# Substitutions in a nanobody modelled against thioredoxin

A tryptophan immediately before the Cys-x-x-Cys motif was the most distinctive residue of the site on the target, thioredoxin, a small redox protein. The binder was a 115-residue nanobody. All structures and effects on binding came from computational prediction, and none was measured.

Target sequence: MEVNDKNFNEEIIESKIPVLIEFWASWCIPCKTIDYLLKELDEEYNGRIKIAKLNIDRNRITPRNYEVTGIPTFLTFKNGEIKEKIVGAQTKQNLIKLIDSVLK

Starting nanobody: EVQLVESGGGLVQAGESLRLSCAASGSSISDYNMGWYRQPPGKQREGVAAISAIDLTTYAESVKGRFAISKANAKNTVYLQMNSLRPEDTAVYYCKVWDEDNDYWGQGTQVTVSS

Predicted complex (target, then binder):
Amino acid sequence: MEVNDKNFNEEIIESKIPVLIEFWASWCIPCKTIDYLLKELDEEYNGRIKIAKLNIDRNRITPRNYEVTGIPTFLTFKNGEIKEKIVGAQTKQNLIKLIDSVLK
Amino acid sequence: EVQLVESGGGLVQAGESLRLSCAASGSSISDYNMGWYRQPPGKQREGVAAISAIDLTTYAESVKGRFAISKANAKNTVYLQMNSLRPEDTAVYYCKVWDEDNDYWGQGTQVTVSS
């Protein structure tokens, strides 16, 4: 799902399940492959993880608040707290490890 | 309107470095996204690196760790530092500056890496 600076708290911080969020832009060189992988993982985890995206061209507050320095960047949240931050393109295996870690 | 002029290309040996510059005129580029694209011989233009108006960067996997994009807003200039060059980096390199409404391209600078 897409989130923005206005609904970030409601959708991410107040989420009752763990969250994986991607920071992205349309000109992001590796992001097309990532979009496909995130769609697959969303189906495979079947509601156990909330998968969200935030467009950094349209939302400038949240990237600064979490010191995002590159795209793609992935953050995981559990109970309103950031758990991990990984910068750069990731394999499906690495995304699975990231999700499984926050689900623990 | 923004005009872009690339410089810094040339012929180098594999393993060497080059620094490309893209000087902008006509308007400030501080609120724009900026990037470098390249066209290898006989291939389509591909993205190399980009930096957003708020300094977030992205790189093609083939250049990550070897190339670094930066900008100097006071000089209205974007740079590409290219280290550990390989023959497959041979291409015409283009500067691009854009926002939601505008795309501007430079005319390109040739980089040739011999083995």
């Amino acid at each position: 799902m897409e989130v923005n600076d206005k609904n970030f708290n409601e959708e991410i911080i107040e989420s009752k399940i763990p969250v994986l969020i991607e920071f992205w832009a349309s000109w992001c060189i590796p992001c097309k492959t990532i979009d496909y992988l995130l769609k697959e993982l969303d189906e495979e985890y079947n509601g156990r993880i909330k998968i969200a995206k935030l467009n950094i061209d349209r939302n400038r507050i949240t990237p600064r608040n979490y010191e995002v320095t590159g795209i793609p960047t992935f953050l995981t949240f559990k109970n309103g707290e950031i758990k991990e931050k990984i910068v750069g393109a990731q394999t499906k295996q690495n995304l699975i490890k990231l999700i499984d870690s926050v689900l623990k | 309107e923004v005009q872009l002029v690339e410089s810094g290309g040339g012929l180098v040996q594999a393993g060497e470095s080059l620094r490309l510059s893209c000087a902008a005129s006509g308007s400030s580029i501080s609120d724009y996204n900026m990037g470098w694209y390249r066209q290898p011989p006989g291939k389509q233009r591909e993205g190399v690196a980009a930096i957003s108006a708020i300094d977030l960067t992205t790189y093609a996997e083939s250049v990550k760790g070897r190339f670094a994009i930066s900008k100097a807003n006071a000089k209205n200039t974007v740079y590409l530092q290219m280290n550990s060059l390989r023959p497959e980096d041979t291409a015409v390199y283009y500067c691009k500056v854009w926002d939601e409404d505008n795309d501007y391209w430079g005319q390109g600078t040739q980089v040739t890496v011999s083995s």

Numbering runs sequentially along each chain rather than following an antibody scheme. Initially, binder N33 (CDR1), A50, S52 and T58 (CDR2) and W98 (CDR3) lay against the tryptophan, target W27. Binder T57 formed backbone-to-backbone hydrogen bonds with target T69 and I71. Each step altered the best design so far, the parent, and was compared with it.

## 1. L56F and T58S

L56F and T58S, both in CDR2, ranked higher, and the variant became the parent. Binder F56 kept leucine's contacts with target I56, V68 and T69, trading I71 for W27 and P63. Its broader ring plausibly suited this largely nonpolar patch. Binder S58 stopped packing against target I29 but hydrogen-bonded to its backbone, while retaining the bond to I71.

In the binder framework, E61 and K64 engaged target A89. Binder N33 lost its contacts with target W27 and D57, and binder E100 its salt bridge to target R58. Neither substitution could be credited alone.

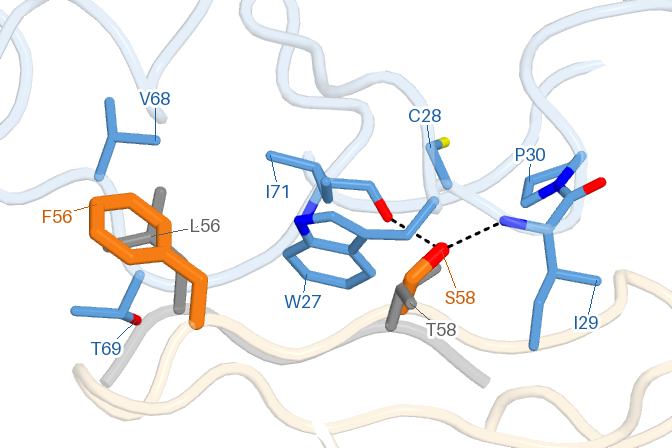
L56F and T58S near target W27, I29, V68, T69 and I71, with old side chains gray, new ones orange and target residues blue. In every panel, a dashed line is a polar contact in that particular model; a bond that most other predictions lack is treated as absent in the text.

## 2. F56I and S58A

With F56I and S58A, the modelled interaction got weaker. The binder's isoleucine touched target G70 and I71 but no longer reached W27, P63 or V68. Alanine, lacking a hydroxyl, lost serine's hydrogen bonds to the target I29 and I71 backbone. Either loss could have contributed, and the parent was retained.

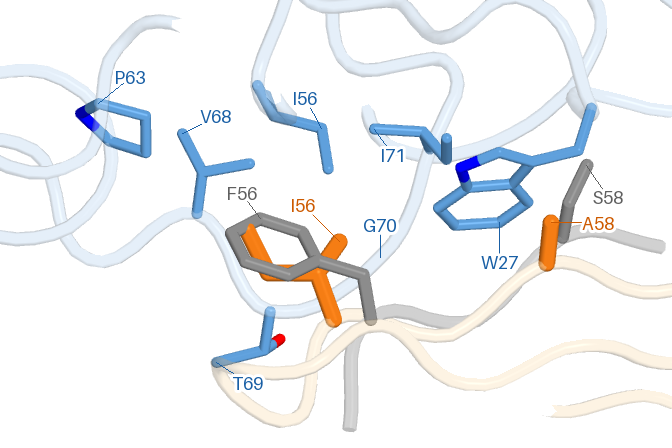
F56I and S58A beside target W27, I56, P63, V68 and I71.

## 3. F56L, T57I and S58V

The CDR2 substitutions F56L, T57I and S58V ranked far lower, yielding no reliable binding pose. Valine could not supply the hydroxyl of binder S58, and leucine removed the ring facing target W27 and P63. Without a dependable structure, the cause remained uncertain.

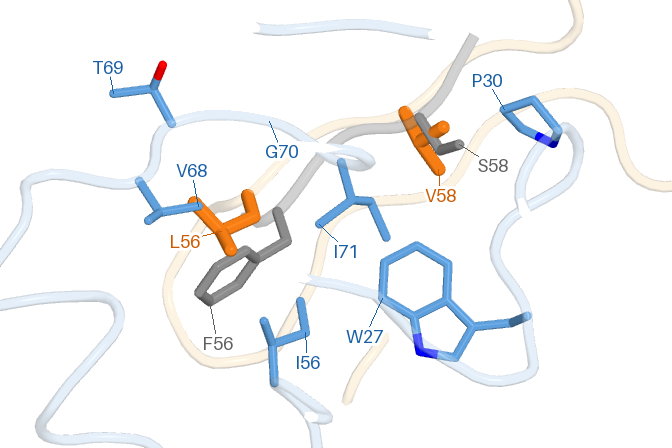
F56L and S58V with target W27, I56, V68, T69 and I71.

## 4. F56Y and S58N

F56Y with S58N was computed to be unfavorable. Binder Y56 kept only target W27, perhaps because its hydroxyl fitted the nonpolar patch poorly. Binder N58 still hydrogen-bonded to the target I29 and I71 backbone, but binder T57 lost its backbone pairing with target T69 and I71. New contacts, including binder W98 with target S26, did not compensate.

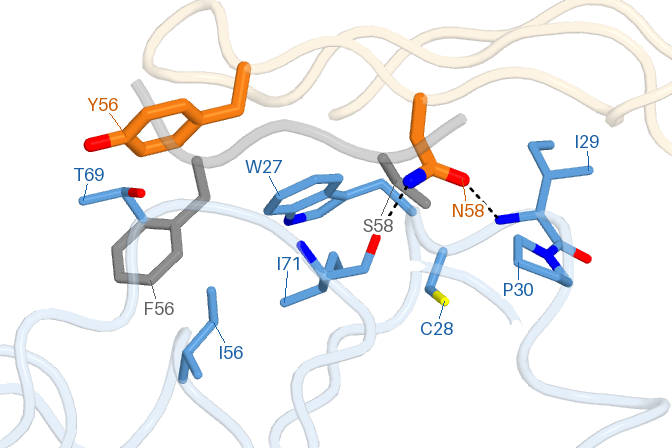
F56Y and S58N near target W27, C28, I29, T69 and I71.

## 5. S52L, I54Q and Y59I

After S52L, I54Q and Y59I in CDR2, the modelled interface deteriorated sharply, and the nanobody could not be placed with confidence. In the parent, binder S52 lay against target W27 and I54 against target R60, while Y59 only grazed the target. Leucine may have crowded the tryptophan, although its effect was not isolated.

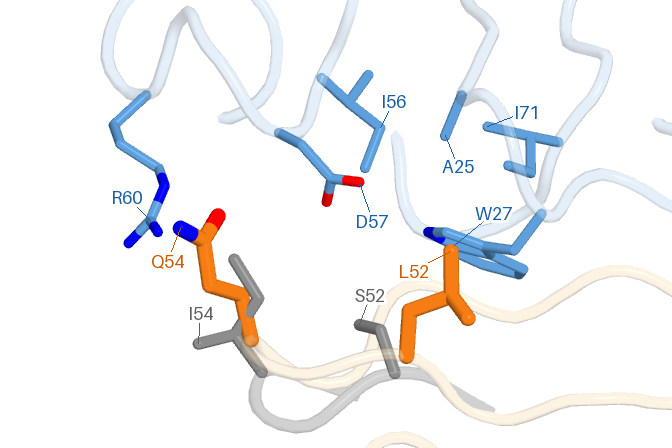
S52L and I54Q, laid onto the parent's pose, near target W27, D57 and R60.

## 6. S52K, I54D and F56P

The combination of S52K, I54D and F56P ranked lower. Binder K52 stayed against target W27 and gained a salt bridge to target D57. Binder D54, however, made no lasting contact, although its charge might have suited target R60. The compact proline reached neither target P63 nor V68, so lost packing may have outweighed the new charge pair.

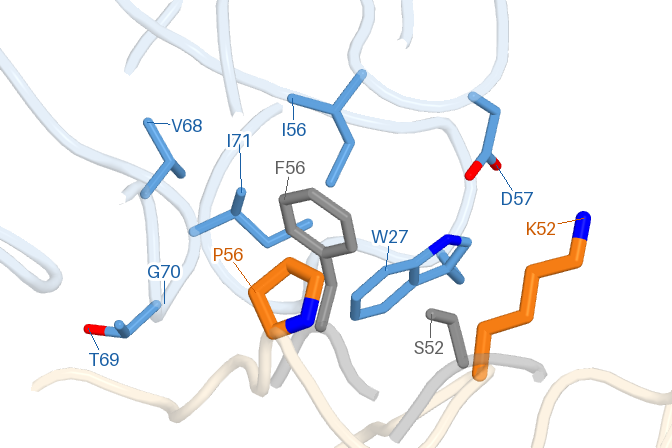
S52K and F56P with target W27, I56, D57, T69 and G70.

## 7. S52A and S58N

S52A and S58N made the modelled interaction much weaker. Binder A52 still touched target W27, and N58 kept the hydrogen bonds to the target backbone. Yet binder I54 left target R60, F56 left target P63, and T57 lost its backbone bond to target T69. Backbone pairing had also suffered in step 4, suggesting that the larger asparagine displaced the loop.

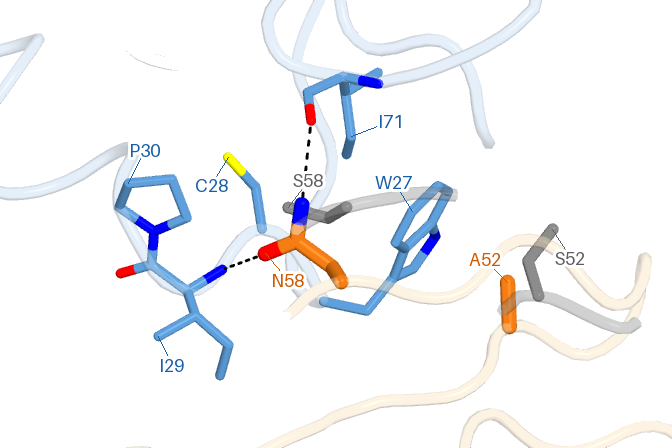
S52A and S58N beside target W27, C28, I29 and I71.

## 8. A50W and Y59W

A50W and Y59W were computed to be strongly unfavorable, and no credible pose emerged. Binder A50 had touched target W27 with only a methyl group, so an indole may not have fitted there. The added bulk at binder position 59, near target I29 and P30, could also have contributed.

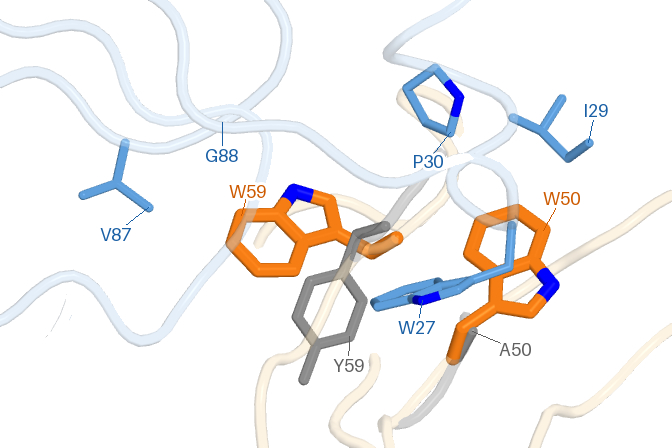
A50W and Y59W with target W27, I29, P30, V87 and G88.

## 9. T57A and W98F

For T57A in CDR2 and W98F in CDR3, the modelled interface deteriorated. Binder A57 preserved the bonds to target T69 and I71, which need only main-chain atoms, and binder F98 remained against target W27. Binder Y37 and A50 even gained packing with target I29. The contacts did not explain the decline.

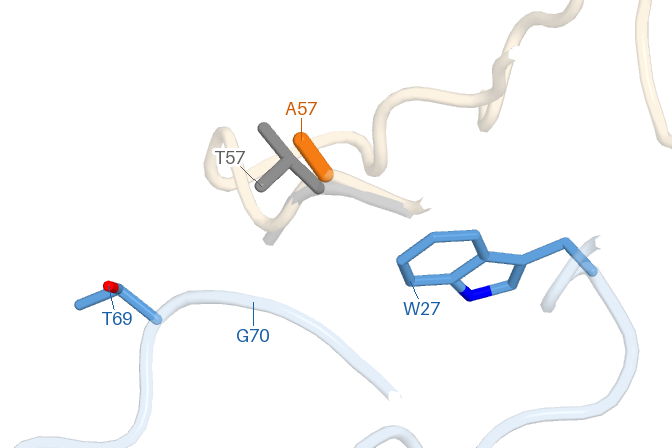
T57A near target W27, T69 and G70.

## 10. F56L and T57R

F56L together with T57R ranked far lower. Leucine retained target I56, V68 and T69 but lost W27 and P63, and binder K64 lost its hydrogen bond to target A89. Binder R57 maintained the backbone pairing. Other F56L variants that kept a pose might help apportion the effect, but this comparison could not separate leucine from arginine.

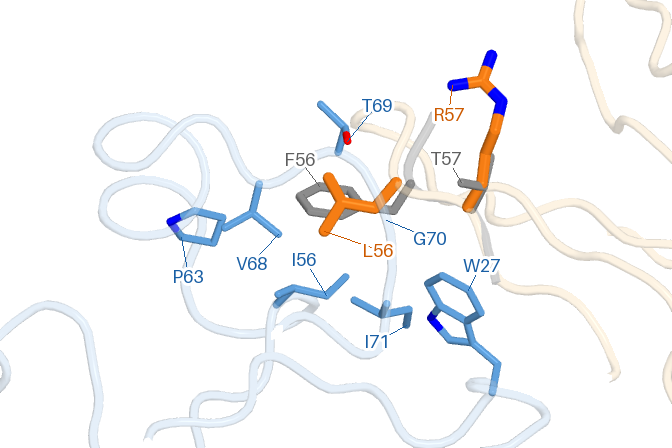
F56L and T57R beside target W27, P63, V68, T69 and I71.

## 11. S52G, D55S and S58K

With S52G, D55S and S58K, the modelled interaction became much weaker, leaving the pose unresolved. Binder D55 had only brushed target T69. More plausibly, glycine removed support from target W27, or the long lysine did not fit where binder S58 had met the target backbone.

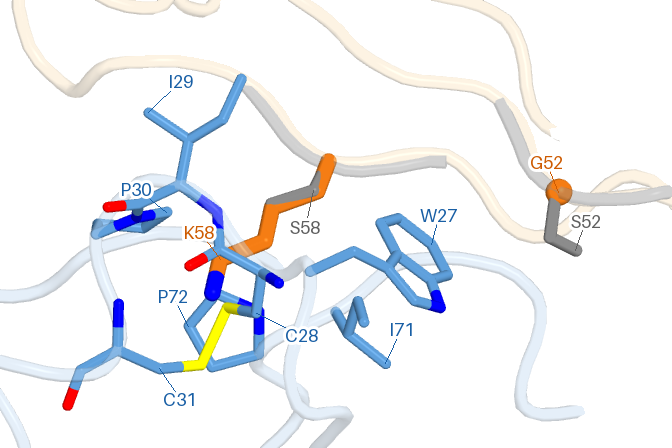
S52G and S58K, laid onto the parent's pose, near target W27, I29, P30 and I71.

## 12. M34A and D55R

M34A in CDR1 and D55R in CDR2 were computed to be favorable, and both were carried forward. Binder position 34 had no persistent target contact before or after, and R55 brushed target T69 as the aspartate had. Altered charge or loop support was conceivable, but direct contacts offered no explanation.

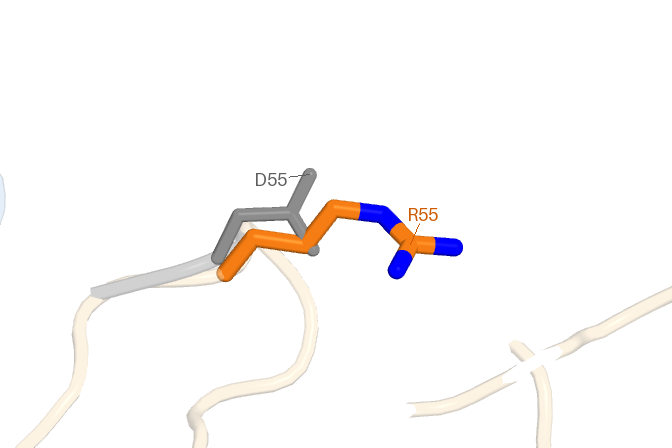
D55R, with no target residue close enough to be drawn.

## 13. F56L and Y59F

Relative to the new parent, F56L with Y59F ranked lower. Leucine held target W27, I56 and T69 but lost P63 and V68. Binder F59 stayed marginal, skimming target I29 and P30 but no longer I71. The result was consistent with leucine covering the patch less fully than phenylalanine, and its milder decline hinted that T57R had added to the loss in step 10.

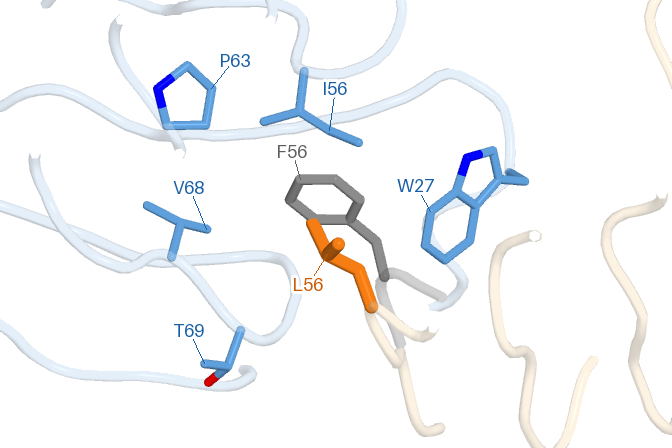
F56L with target W27, I56, P63, V68 and T69.

## 14. N33I, I54V and W98F

With N33I, I54V and W98F, the modelled interface improved, and this variant became the parent. Binder I33 packed against target W27, where asparagine had made no stable contact. Binder F98 preserved its position's contact with the same ring, while the shorter V54 only grazed target R60. Added nonpolar cover for the tryptophan was a plausible cause, but was not tested alone. W98F had also appeared in the lower-ranked step 9, leaving its own effect unclear.

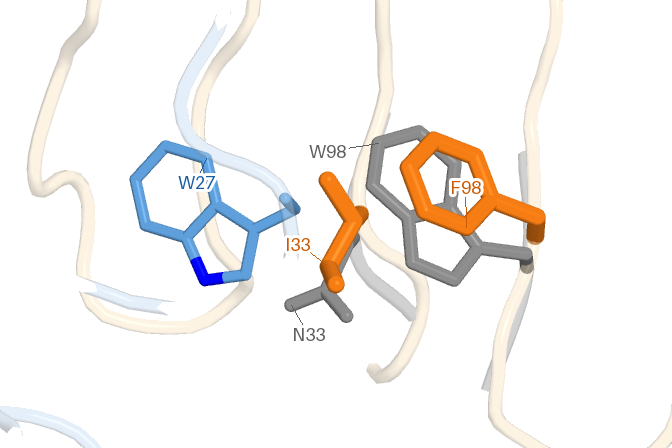
N33I and W98F beside target W27.

## 15. F56L and F98K

F56L and F98K weakened the modelled interaction. Leucine kept only target W27 and T69, and binder K98 had no sustained target contact. Removing both aromatic rings probably left target W27 and the neighboring patch less well covered.

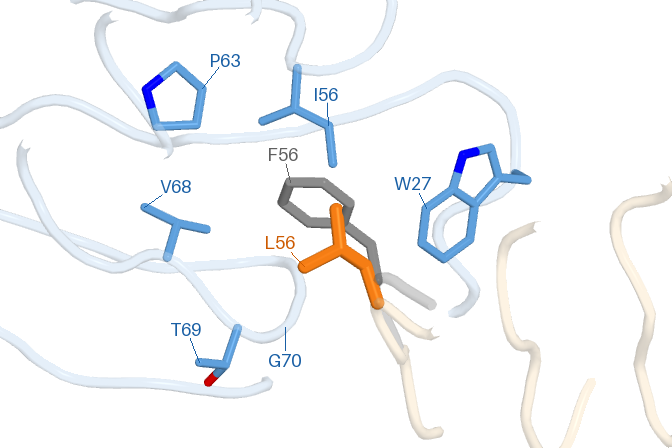
F56L near target W27, I56, P63, V68 and T69.

## 16. A50V and F98M

A50V combined with F98M was computed to be highly unfavorable. Binder V50 contacted target W27 and I29, as alanine did in this parent, so its extra bulk gained no new partner. Binder M98 made only glancing contact with target W27. Crowding by the branched valine or loss of the flat ring could have been responsible.

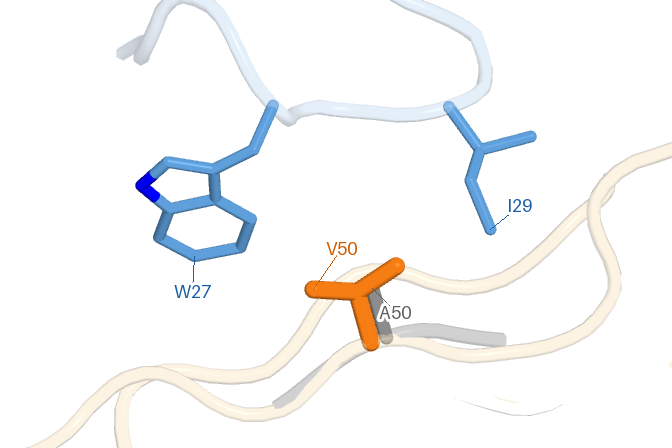
A50V with target W27 and I29.

## 17. A50M and S52M

A50M and S52M ranked far lower and gave no trustworthy pose. Both put long side chains where small binder residues had lain against target W27. As in steps 8 and 16, a large decline accompanied enlargement at position 50, suggesting limited room, although that change was never made alone.

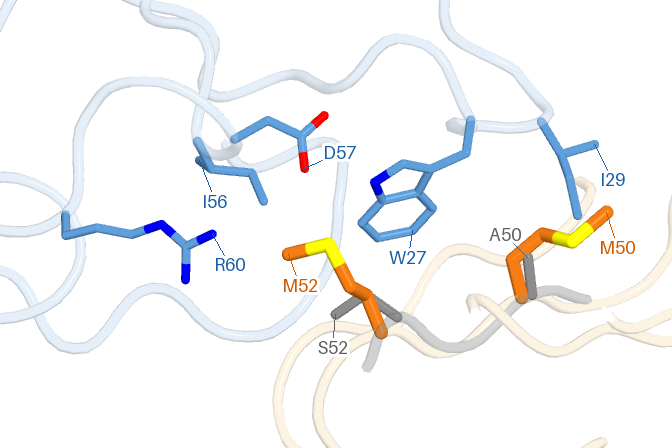
A50M and S52M near target W27, I29, I56, D57 and R60.

## The best design and what the predictions favored

The step 14 design was the best overall. It carried N33I, M34A, I54V, D55R, L56F, T58S and W98F, ranked far higher than the start, and had a confidently predicted interface.

Final nanobody: EVQLVESGGGLVQAGESLRLSCAASGSSISDYIAGWYRQPPGKQREGVAAISAVRFTSYAESVKGRFAISKANAKNTVYLQMNSLRPEDTAVYYCKVFDEDNDYWGQGTQVTVSS

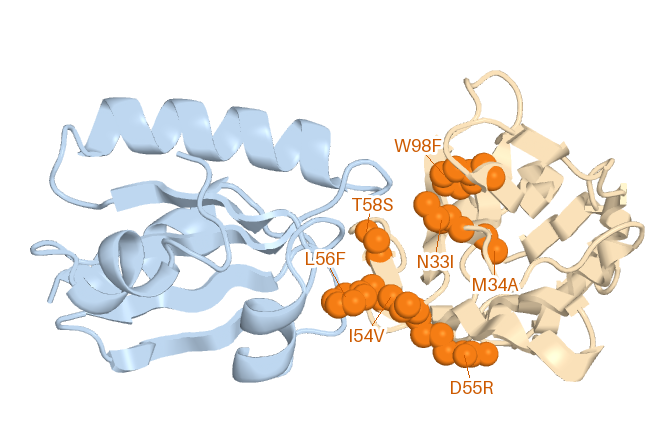
The final complex, with the target pale blue, the binder pale orange and side chains differing from the start as orange spheres.

The predictions favored enclosing target W27 with side chains of mixed size: isoleucine at binder position 33, aromatic rings at 56 and 98, and small residues at 50 and 52. Binder F56 also spanned target I56, P63, V68 and T69, coverage that no alternative tried there matched.

Polar recognition relied on the target's backbone. Binder T57 paired with target T69 and I71, the small hydroxyl-bearing S58 bonded to target I29 and I71, and framework K64 bonded to target A89, which binder E61 also touched.

Since substitutions always came in groups, these preferences remained inferences. The predictions argued against enlarging binder positions 50 or 52, replacing F56, T57 or S58, and removing the ring at 98. Above all, they favored close nonpolar packing around target W27 with the CDR2 hydrogen bonds intact.